The target was a flavodoxin-like domain-containing protein from Bacillota.

Target sequence: MNDNILCLYYSRTGNTKKAMEEVAEALDCECLEIRDKVDRSGTMGYLRCCFDAMHKRTSAVSRPKCQKPLSDYKLVILGTPVWAGRCSSVIRGFLKRRGYEIQNAAYLITHKSEQDYKDVFRQMDLYLQTPHVAEVSLCPDSAGYHFWRDQFVKACSDFIAEDKA

Starting sequence of the 82-residue minibinder: DAELERDQRKIVASTYAVLLIQLKHGPDSDKFKRGFARAHKGFMKIAIKHGVAEPDAASSAVIADIMNQMLDIQQAEYDAAN

Predicted starting complex, target first:
Amino acid sequence: MNDNILCLYYSRTGNTKKAMEEVAEALDCECLEIRDKVDRSGTMGYLRCCFDAMHKRTSAVSRPKCQKPLSDYKLVILGTPVWAGRCSSVIRGFLKRRGYEIQNAAYLITHKSEQDYKDVFRQMDLYLQTPHVAEVSLCPDSAGYHFWRDQFVKACSDFIAEDKA
Amino acid sequence: DAELERDQRKIVASTYAVLLIQLKHGPDSDKFKRGFARAHKGFMKIAIKHGVAEPDAASSAVIADIMNQMLDIQQAEYDAAN
Repeated sequence: MNDNILCLYYSRTGNTKKAMEEVAEALDCECLEIRDKVDRSGTMGYLRCCFDAMHKRTSAVSRPKCQKPLSDYKLVILGTPVWAGRCSSVIRGFLKRRGYEIQNAAYLITHKSEQDYKDVFRQMDLYLQTPHVAEVSLCPDSAGYHFWRDQFVKACSDFIAEDKA
Repeated sequence: DAELERDQRKIVASTYAVLLIQLKHGPDSDKFKRGFARAHKGFMKIAIKHGVAEPDAASSAVIADIMNQMLDIQQAEYDAAN
């Protein structure tokens, strides 16, 4: 197992979970889910997700049971759905509290709409000490899904190979 | 926040009403288009009230996208119940 990489994600309907598990399998690394206590199911749950994202709220999130301290991973890959052009309040809450501890981050976002997602990544970077090193935006039903997922895996793998210290 | 929760329930009810119009008259009907526009206007007012939208084209487009996704979720819930 590659113990230099940690995958952490929030997923409402499983699209982000599936993508992150595929990435973690390809990188042979630890993969953990983060949750809050808000009911995010159904139509009302979806609307809560959207309002929380639009407000830039920071949810109180469960502490992930990582195998080692967060600061000991060379790369932390963060997975989140995008609602209203922003990451989930679950991942924002995690970043607000723990983003300072991360050596290097990479982002995987999932979405249903073709948009420019550069601002999502830029806003997430506000919680880090250094800019993210890789990013991908994935649409679960798009023809390019596997290609962009695989390019993201390669970027993360190349980063670790170059940063042997 | 009880007021936000109540307003969100109004939004859900309004989009469900639009779903019923869609089922009866079709997504290309004038009745559906007018129903969607009314619900969108109501949603925009609530979103502006709660500080998450401005009366501009960018917010209007975000709200419409949210409404379309809500209709998809509500369609799935309707199909599961029937």

All structures and binding effects described here were inferred by computation, not observed in experiments.

The first design carried Leu4Phe in helix 1 of the binder, where the leucine had rested against the target's Phe51. It was predicted to bind more tightly than the starting sequence. Phe4 kept the same partner, and its ring probably offered Phe51 a broader nonpolar surface than the branched leucine had. This design became the parent sequence, the one on which further swaps were made.

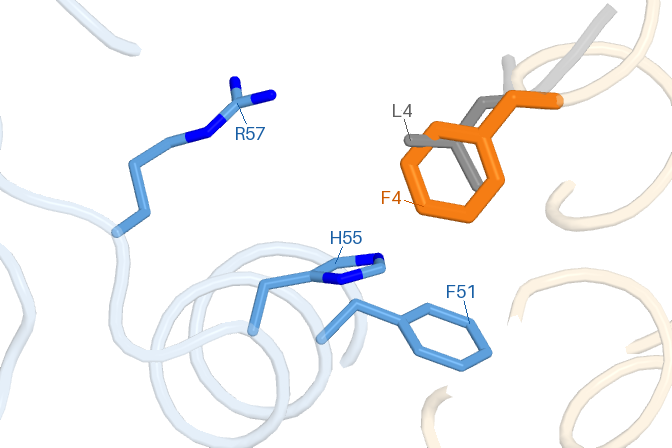
Leu4Phe, with the old side chain in gray, the new one in orange, and target residues Phe51, His55 and Arg57 in blue. Dashes in these pictures mark polar contacts in a single prediction; only those that persist from model to model count as bonds in the text.

Ile66Arg replaced a helix 3 residue that lay against the target's Cys50 and Met54. The result was a large predicted loss relative to the parent sequence. The binder could not be placed reliably on the target, so no new contacts could be assigned. A long, charged side chain was probably a poor match for two sulfur-containing residues that offered it no compensating charge.

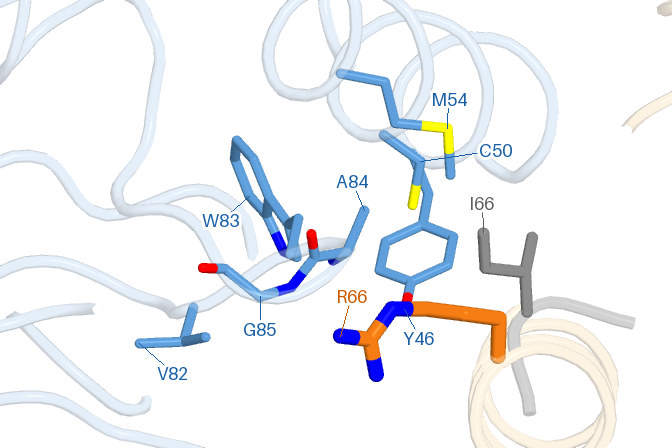
Ile66Arg, shown with target residues including Tyr46, Cys50, Met54 and Ala84.

Phe4Leu + Asp65Leu restored the original leucine beside the target's Phe51 and replaced a helix 3 aspartate that only grazed the target's Ser113 and Gln115. This design was predicted to bind much more weakly, and its bound position was uncertain. The setback was larger than undoing Leu4Phe would be expected to cause, which suggested that a nonpolar residue at position 65 added to it.

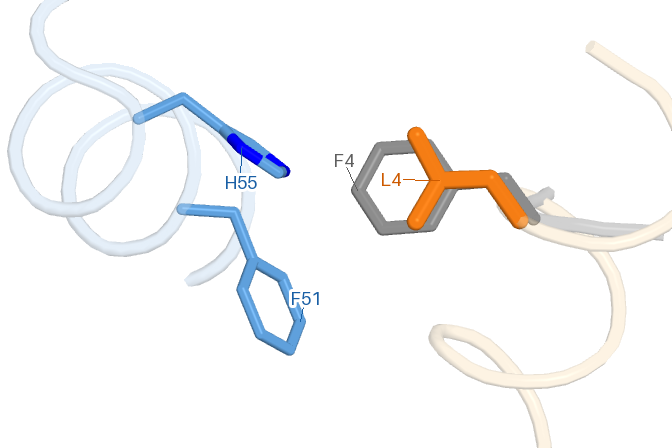
Phe4Leu, overlaid on the pose of the parent sequence, with target residues Phe51 and His55.

Phe4Gln put a polar amide in place of the ring that contacted the target's Phe51. A large predicted loss followed. Gln4 still touched Phe51 and formed a hydrogen bond to the target's His55, while the binder's His50 also came into contact with Phe51. These added contacts did not explain the outcome, but aromatic packing at position 4 may have been worth more than a hydrogen bond that had to compete with water.

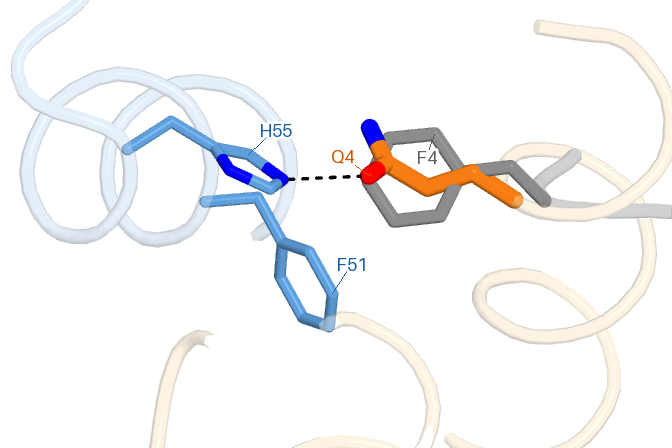
Phe4Gln beside target residues Phe51 and His55.

In helix 3, Gln69Arg changed a residue that both leaned on the target's Tyr46 and hydrogen-bonded to it. The design was predicted to bind more weakly than the parent sequence. Arg69 stayed against Tyr46 without the hydrogen bond, and the binder's Ile66 lost its contact with the target's Met54. The shorter, neutral amide seemed better placed to pair with the tyrosine.

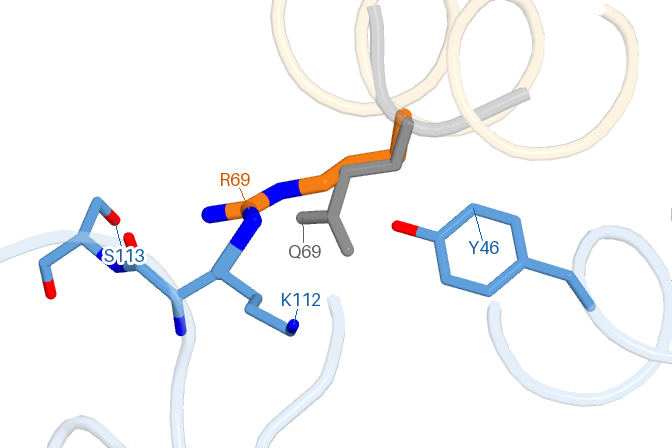
Gln69Arg with target residues Tyr46, Lys112 and Ser113.

Val52Met + Gln74Asn altered a loop valine that touched the target's Phe51, Met54 and His55, along with a helix 3 glutamine that touched the target's Thr43. Predicted binding was essentially unchanged, and neither swap was carried forward. Met52 kept the valine's partners, and Asn74 replaced packing against Thr43 with a hydrogen bond. Both swaps may have been tolerated, although opposing effects could also have cancelled.

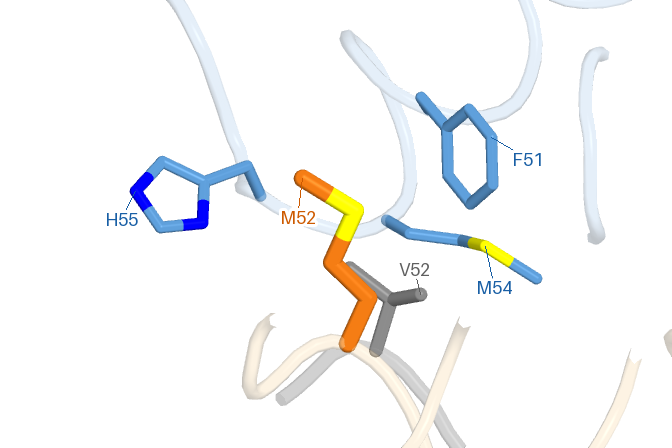
Val52Met next to target residues Phe51, Met54 and His55.

Phe4Leu + Val62Leu combined the return to leucine beside the target's Phe51 with enlargement of a helix 3 valine that sat on the target's Ala84. The pair produced a predicted loss. Leu4 still met Phe51, and Leu62 reached the target's Met54 as well as Ala84. Removal of the Phe4 ring could have accounted for the result, so the effect of Leu62 itself remained unresolved.

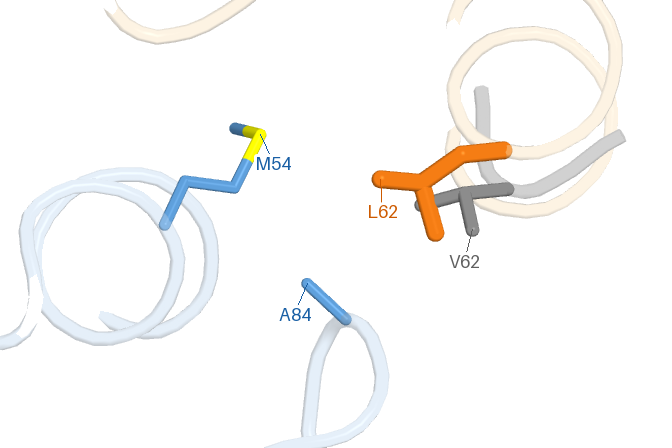
Val62Leu with target residues Met54 and Ala84.

Glu5Ala + Asp65Tyr removed two acidic side chains from the binder. Glu5, in helix 1, had formed a salt bridge with the target's Arg48, while Asp65 had made only marginal contact with the target's Ser113 and Gln115. Binding was predicted to be much weaker, and no dependable bound arrangement emerged. Alanine could not have kept the salt bridge, but this design did not separate that cost from the effect of the bulky tyrosine.

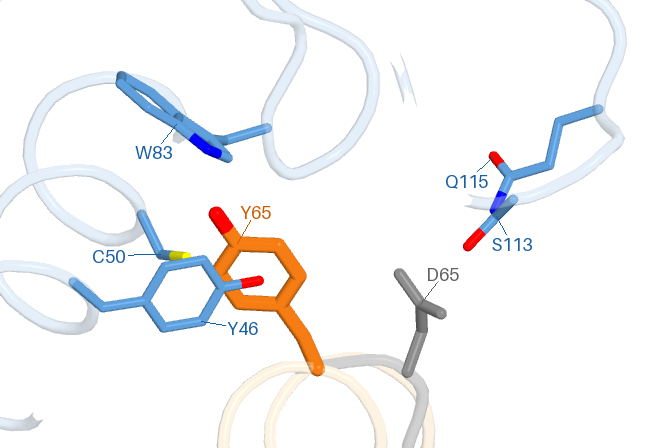
Asp65Tyr, overlaid on the pose of the parent sequence, with target residues Tyr46, Cys50, Trp83, Ser113 and Gln115.

Asp65Tyr was then made alone, changing the aspartate near the target's Ser113 and Gln115 while retaining Glu5. It too gave a large predicted loss and left the binder's placement uncertain. The tyrosine was therefore sufficient for a loss of this size, and the value of the Glu5 salt bridge remained unknown. Despite its light contacts, position 65 appeared to need a small polar or acidic side chain.

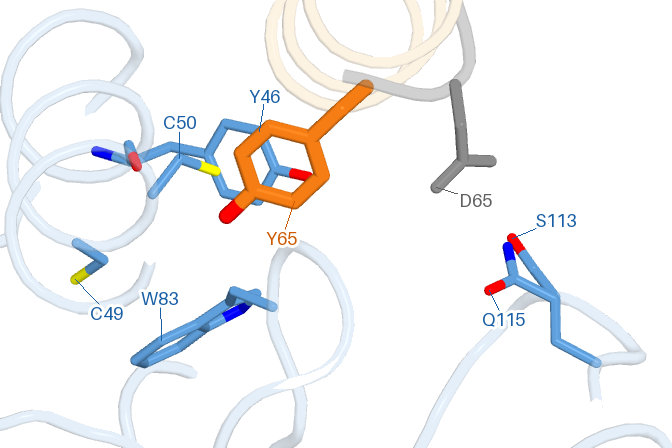
Asp65Tyr on the pose of the parent sequence, with target residues including Cys49, Trp83, Ser113 and Gln115.

Gln8Met + Ile63Leu changed a helix 1 glutamine lying among the target's Met44, Leu47 and Phe51, and a helix 3 isoleucine that just brushed the target's Met54. The design was predicted to bind more tightly and became the new parent sequence, with Phe4 retained. Met8 kept the glutamine's contacts and added the target's Arg48, whereas Leu63 remained at the fringe of Met54. A flexible nonpolar side chain plausibly suited the hydrophobic patch better than an amide, although neither swap was tested alone. In this model, the binder's Asp65 also formed hydrogen bonds to the target's Ser113 and Gln115.

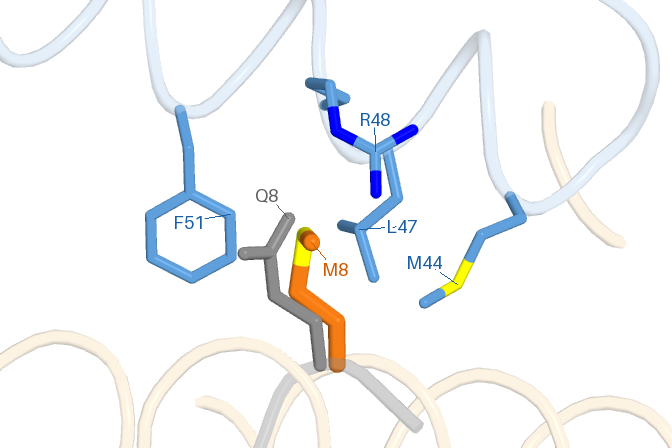
Gln8Met among target residues Met44, Leu47, Arg48 and Phe51.

Phe43Met + Asp65Leu replaced that hydrogen-bonding aspartate together with a helix 2 phenylalanine that pressed against the target's Leu47 and Phe51. Compared with the new parent sequence, the predicted loss was large, and the complex could not be modelled with confidence. Leucine could not have supplied the side-chain hydrogen bonds, and the outcome matched those of the earlier designs lacking Asp65. Removal of the binder's Phe43 ring may also have contributed.

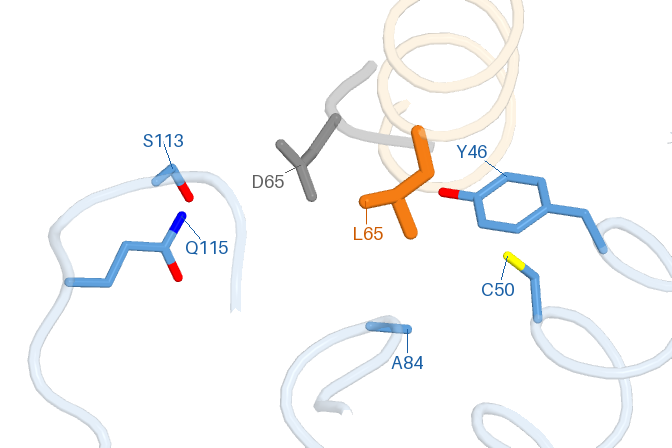
Asp65Leu with target residues Tyr46, Cys50, Ala84, Ser113 and Gln115.

Gln69Leu exchanged the amide that hydrogen-bonded to the target's Tyr46 for a branched hydrocarbon. This design was predicted to bind much more weakly. Leu69 lay against Tyr46 and also reached the target's Lys112, but the hydrogen bond was gone. As with arginine at this position, contact with the tyrosine apparently did not make up for the missing polar interaction.

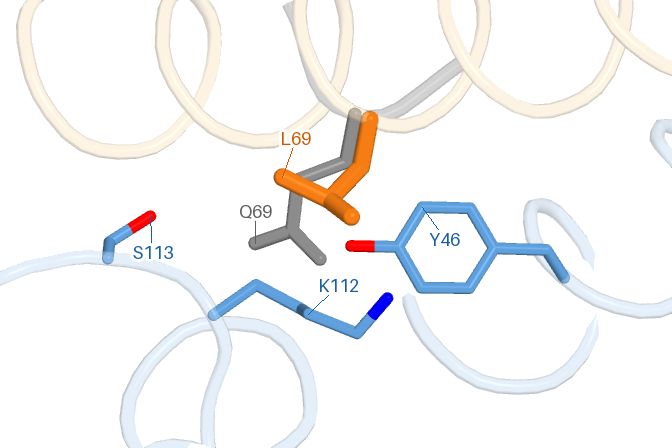
Gln69Leu beside target residues Tyr46, Lys112 and Ser113.

Arg9Lys preserved the positive charge of a helix 1 residue that, in the parent sequence, made only glancing contact with the target's Met44. There was no appreciable change in predicted binding, and the swap was not kept. Lys9 settled more fully against Met44, so the precise fit at this position seemed to matter little, at least between these two long, basic side chains.

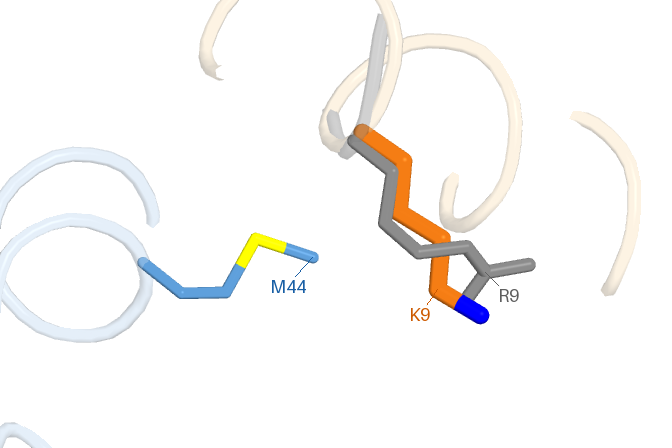
Arg9Lys next to target residue Met44.

Val52Trp + Met70Phe introduced two aromatic rings. The loop valine had contacted the target's Phe51, Met54 and His55, and the helix 3 methionine had lain across the target's Thr43, Tyr46 and Leu47. The outcome was a large predicted loss, with no well-defined binding mode. One or both rigid rings may have crowded sites that were already filled, but their effects could not be told apart.

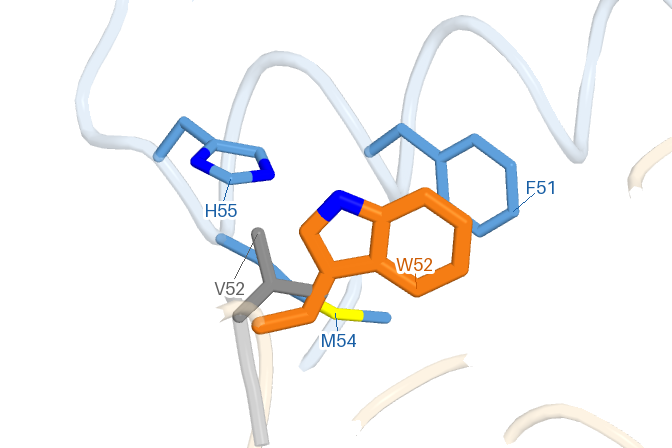
Val52Trp with target residues Phe51, Met54 and His55.

Gln69Met substituted an unbranched side chain of similar length for the glutamine paired with the target's Tyr46. Weaker binding was predicted. Met69 touched the target's Tyr46 and Lys112 without forming a hydrogen bond, and the binder's Asp65 lost its bond to the target's Ser113. Arginine, leucine and methionine had all given up the bond to Tyr46, making this the likeliest shared reason for their predicted losses.

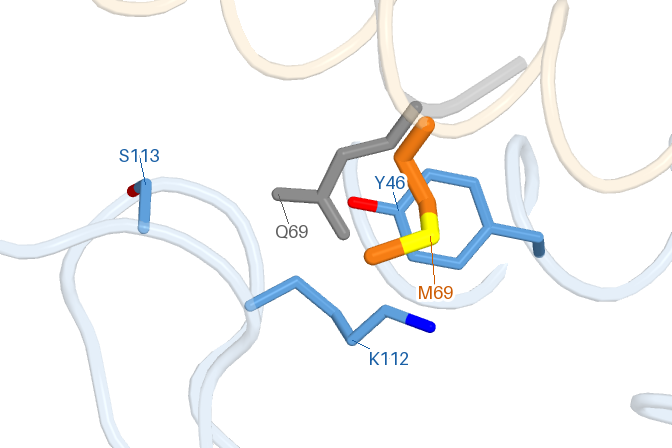
Gln69Met near target residues Tyr46, Lys112 and Ser113.

Ala47Thr enlarged a helix 2 residue of the binder that had no consistent contact with the target. The swap led to a predicted loss. Thr47 gained a contact with the target's Phe51, so the contacts alone did not account for the result. Its branched, partly polar side chain may have disturbed the fit around that ring, or suited the helix less well than alanine.

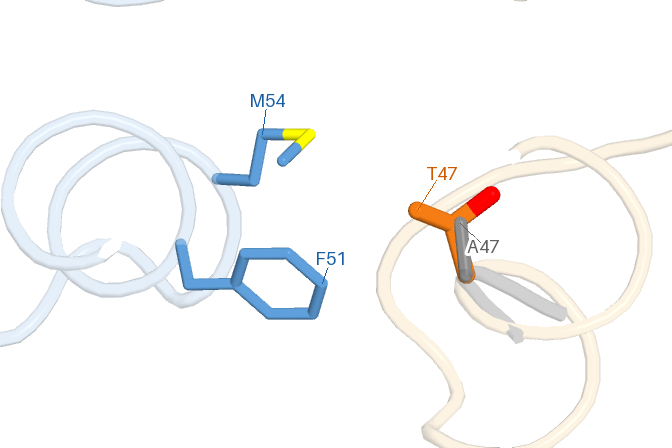
Ala47Thr with target residues Phe51 and Met54.

Met8Asn placed a short amide where methionine had spanned the target's Met44, Leu47, Arg48 and Phe51. The design was predicted to bind more weakly than the parent sequence. Asn8 retained the hydrophobic neighbors but no longer reached Arg48. This single swap supported the inference that length and nonpolar character were useful at position 8.

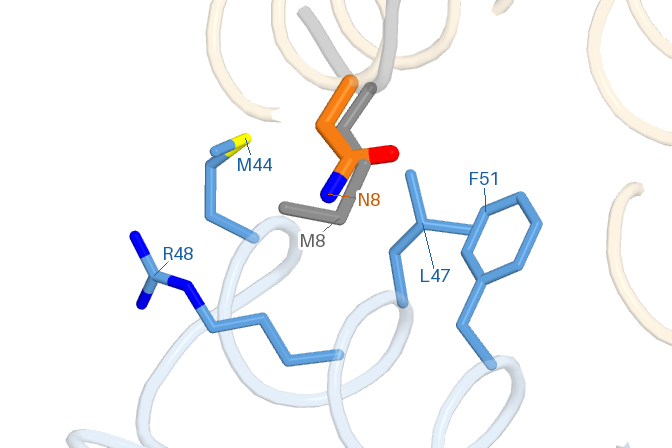
Met8Asn among target residues Met44, Leu47, Arg48 and Phe51.

Val62Trp put an indole ring in place of the helix 3 valine that rested on the target's Ala84. It resulted in a predicted loss. Despite its size, Trp62 made no persistent contact with the target. The ring was probably too large for the space beside Ala84 and turned away, giving up the contact that valine had provided.

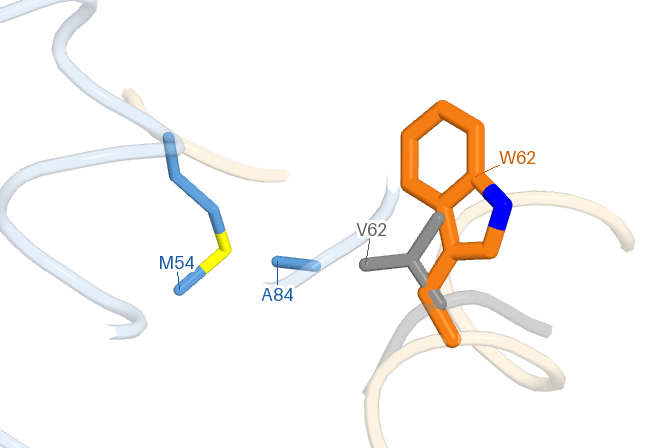
Val62Trp beside target residues Met54 and Ala84.

The best design overall carried Leu4Phe + Gln8Met + Ile63Leu. It was predicted to bind much more tightly than the starting sequence, and its interface was modelled with confidence.

Final sequence: DAEFERDMRKIVASTYAVLLIQLKHGPDSDKFKRGFARAHKGFMKIAIKHGVAEPDAASSAVLADIMNQMLDIQQAEYDAAN

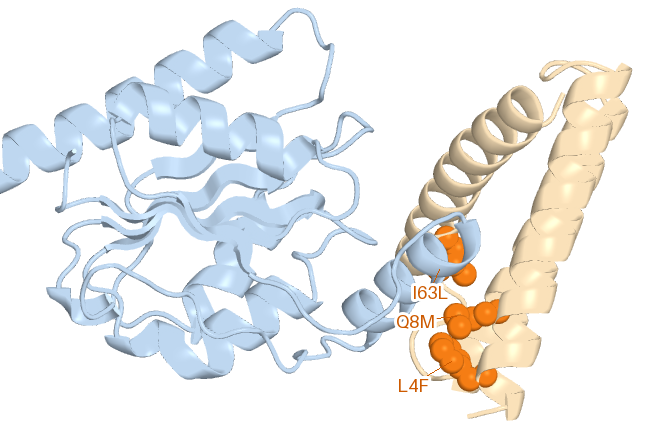
The whole final complex, with the target in pale blue, the binder in pale orange and the side chains that differ from the start as orange spheres.

Taken together, the predictions favored a binder that covered the target's helical surface from Thr43 to His55 with well-fitted, mostly nonpolar side chains. They preferred an aromatic ring at binder position 4 against the target's Phe51, and a long, flexible, nonpolar residue at position 8 across the target's Met44, Leu47, Arg48 and Phe51. The binder's Ile11, Val12, Phe43, Val52, Ile66, Met70 and Ile73 completed this surface, with a compact Val62 on the target's Ala84, although most of these were not varied alone.

Among the binder's polar residues, the predictions favored glutamine at position 69, hydrogen-bonded to the target's Tyr46, and aspartate at position 65, hydrogen-bonded to the target's Ser113 and Gln115. The best design also kept the salt bridge from Glu5 to the target's Arg48 and the hydrogen bonds from Glu77 to the target's Thr43, whose individual importance was not established. Lysine at position 9 was tolerated, as were Met52 and Asn74 together.

The changes to avoid, according to the predictions, were polar amides at binder positions 4 and 8, arginine at 66, threonine at 47, tryptophan at 62, aromatic rings at 52 and 70 together, and every tested replacement of Asp65 or Gln69. An added contact did not by itself signal a predicted gain, and matching each side chain's size and polarity to its site appeared to matter more.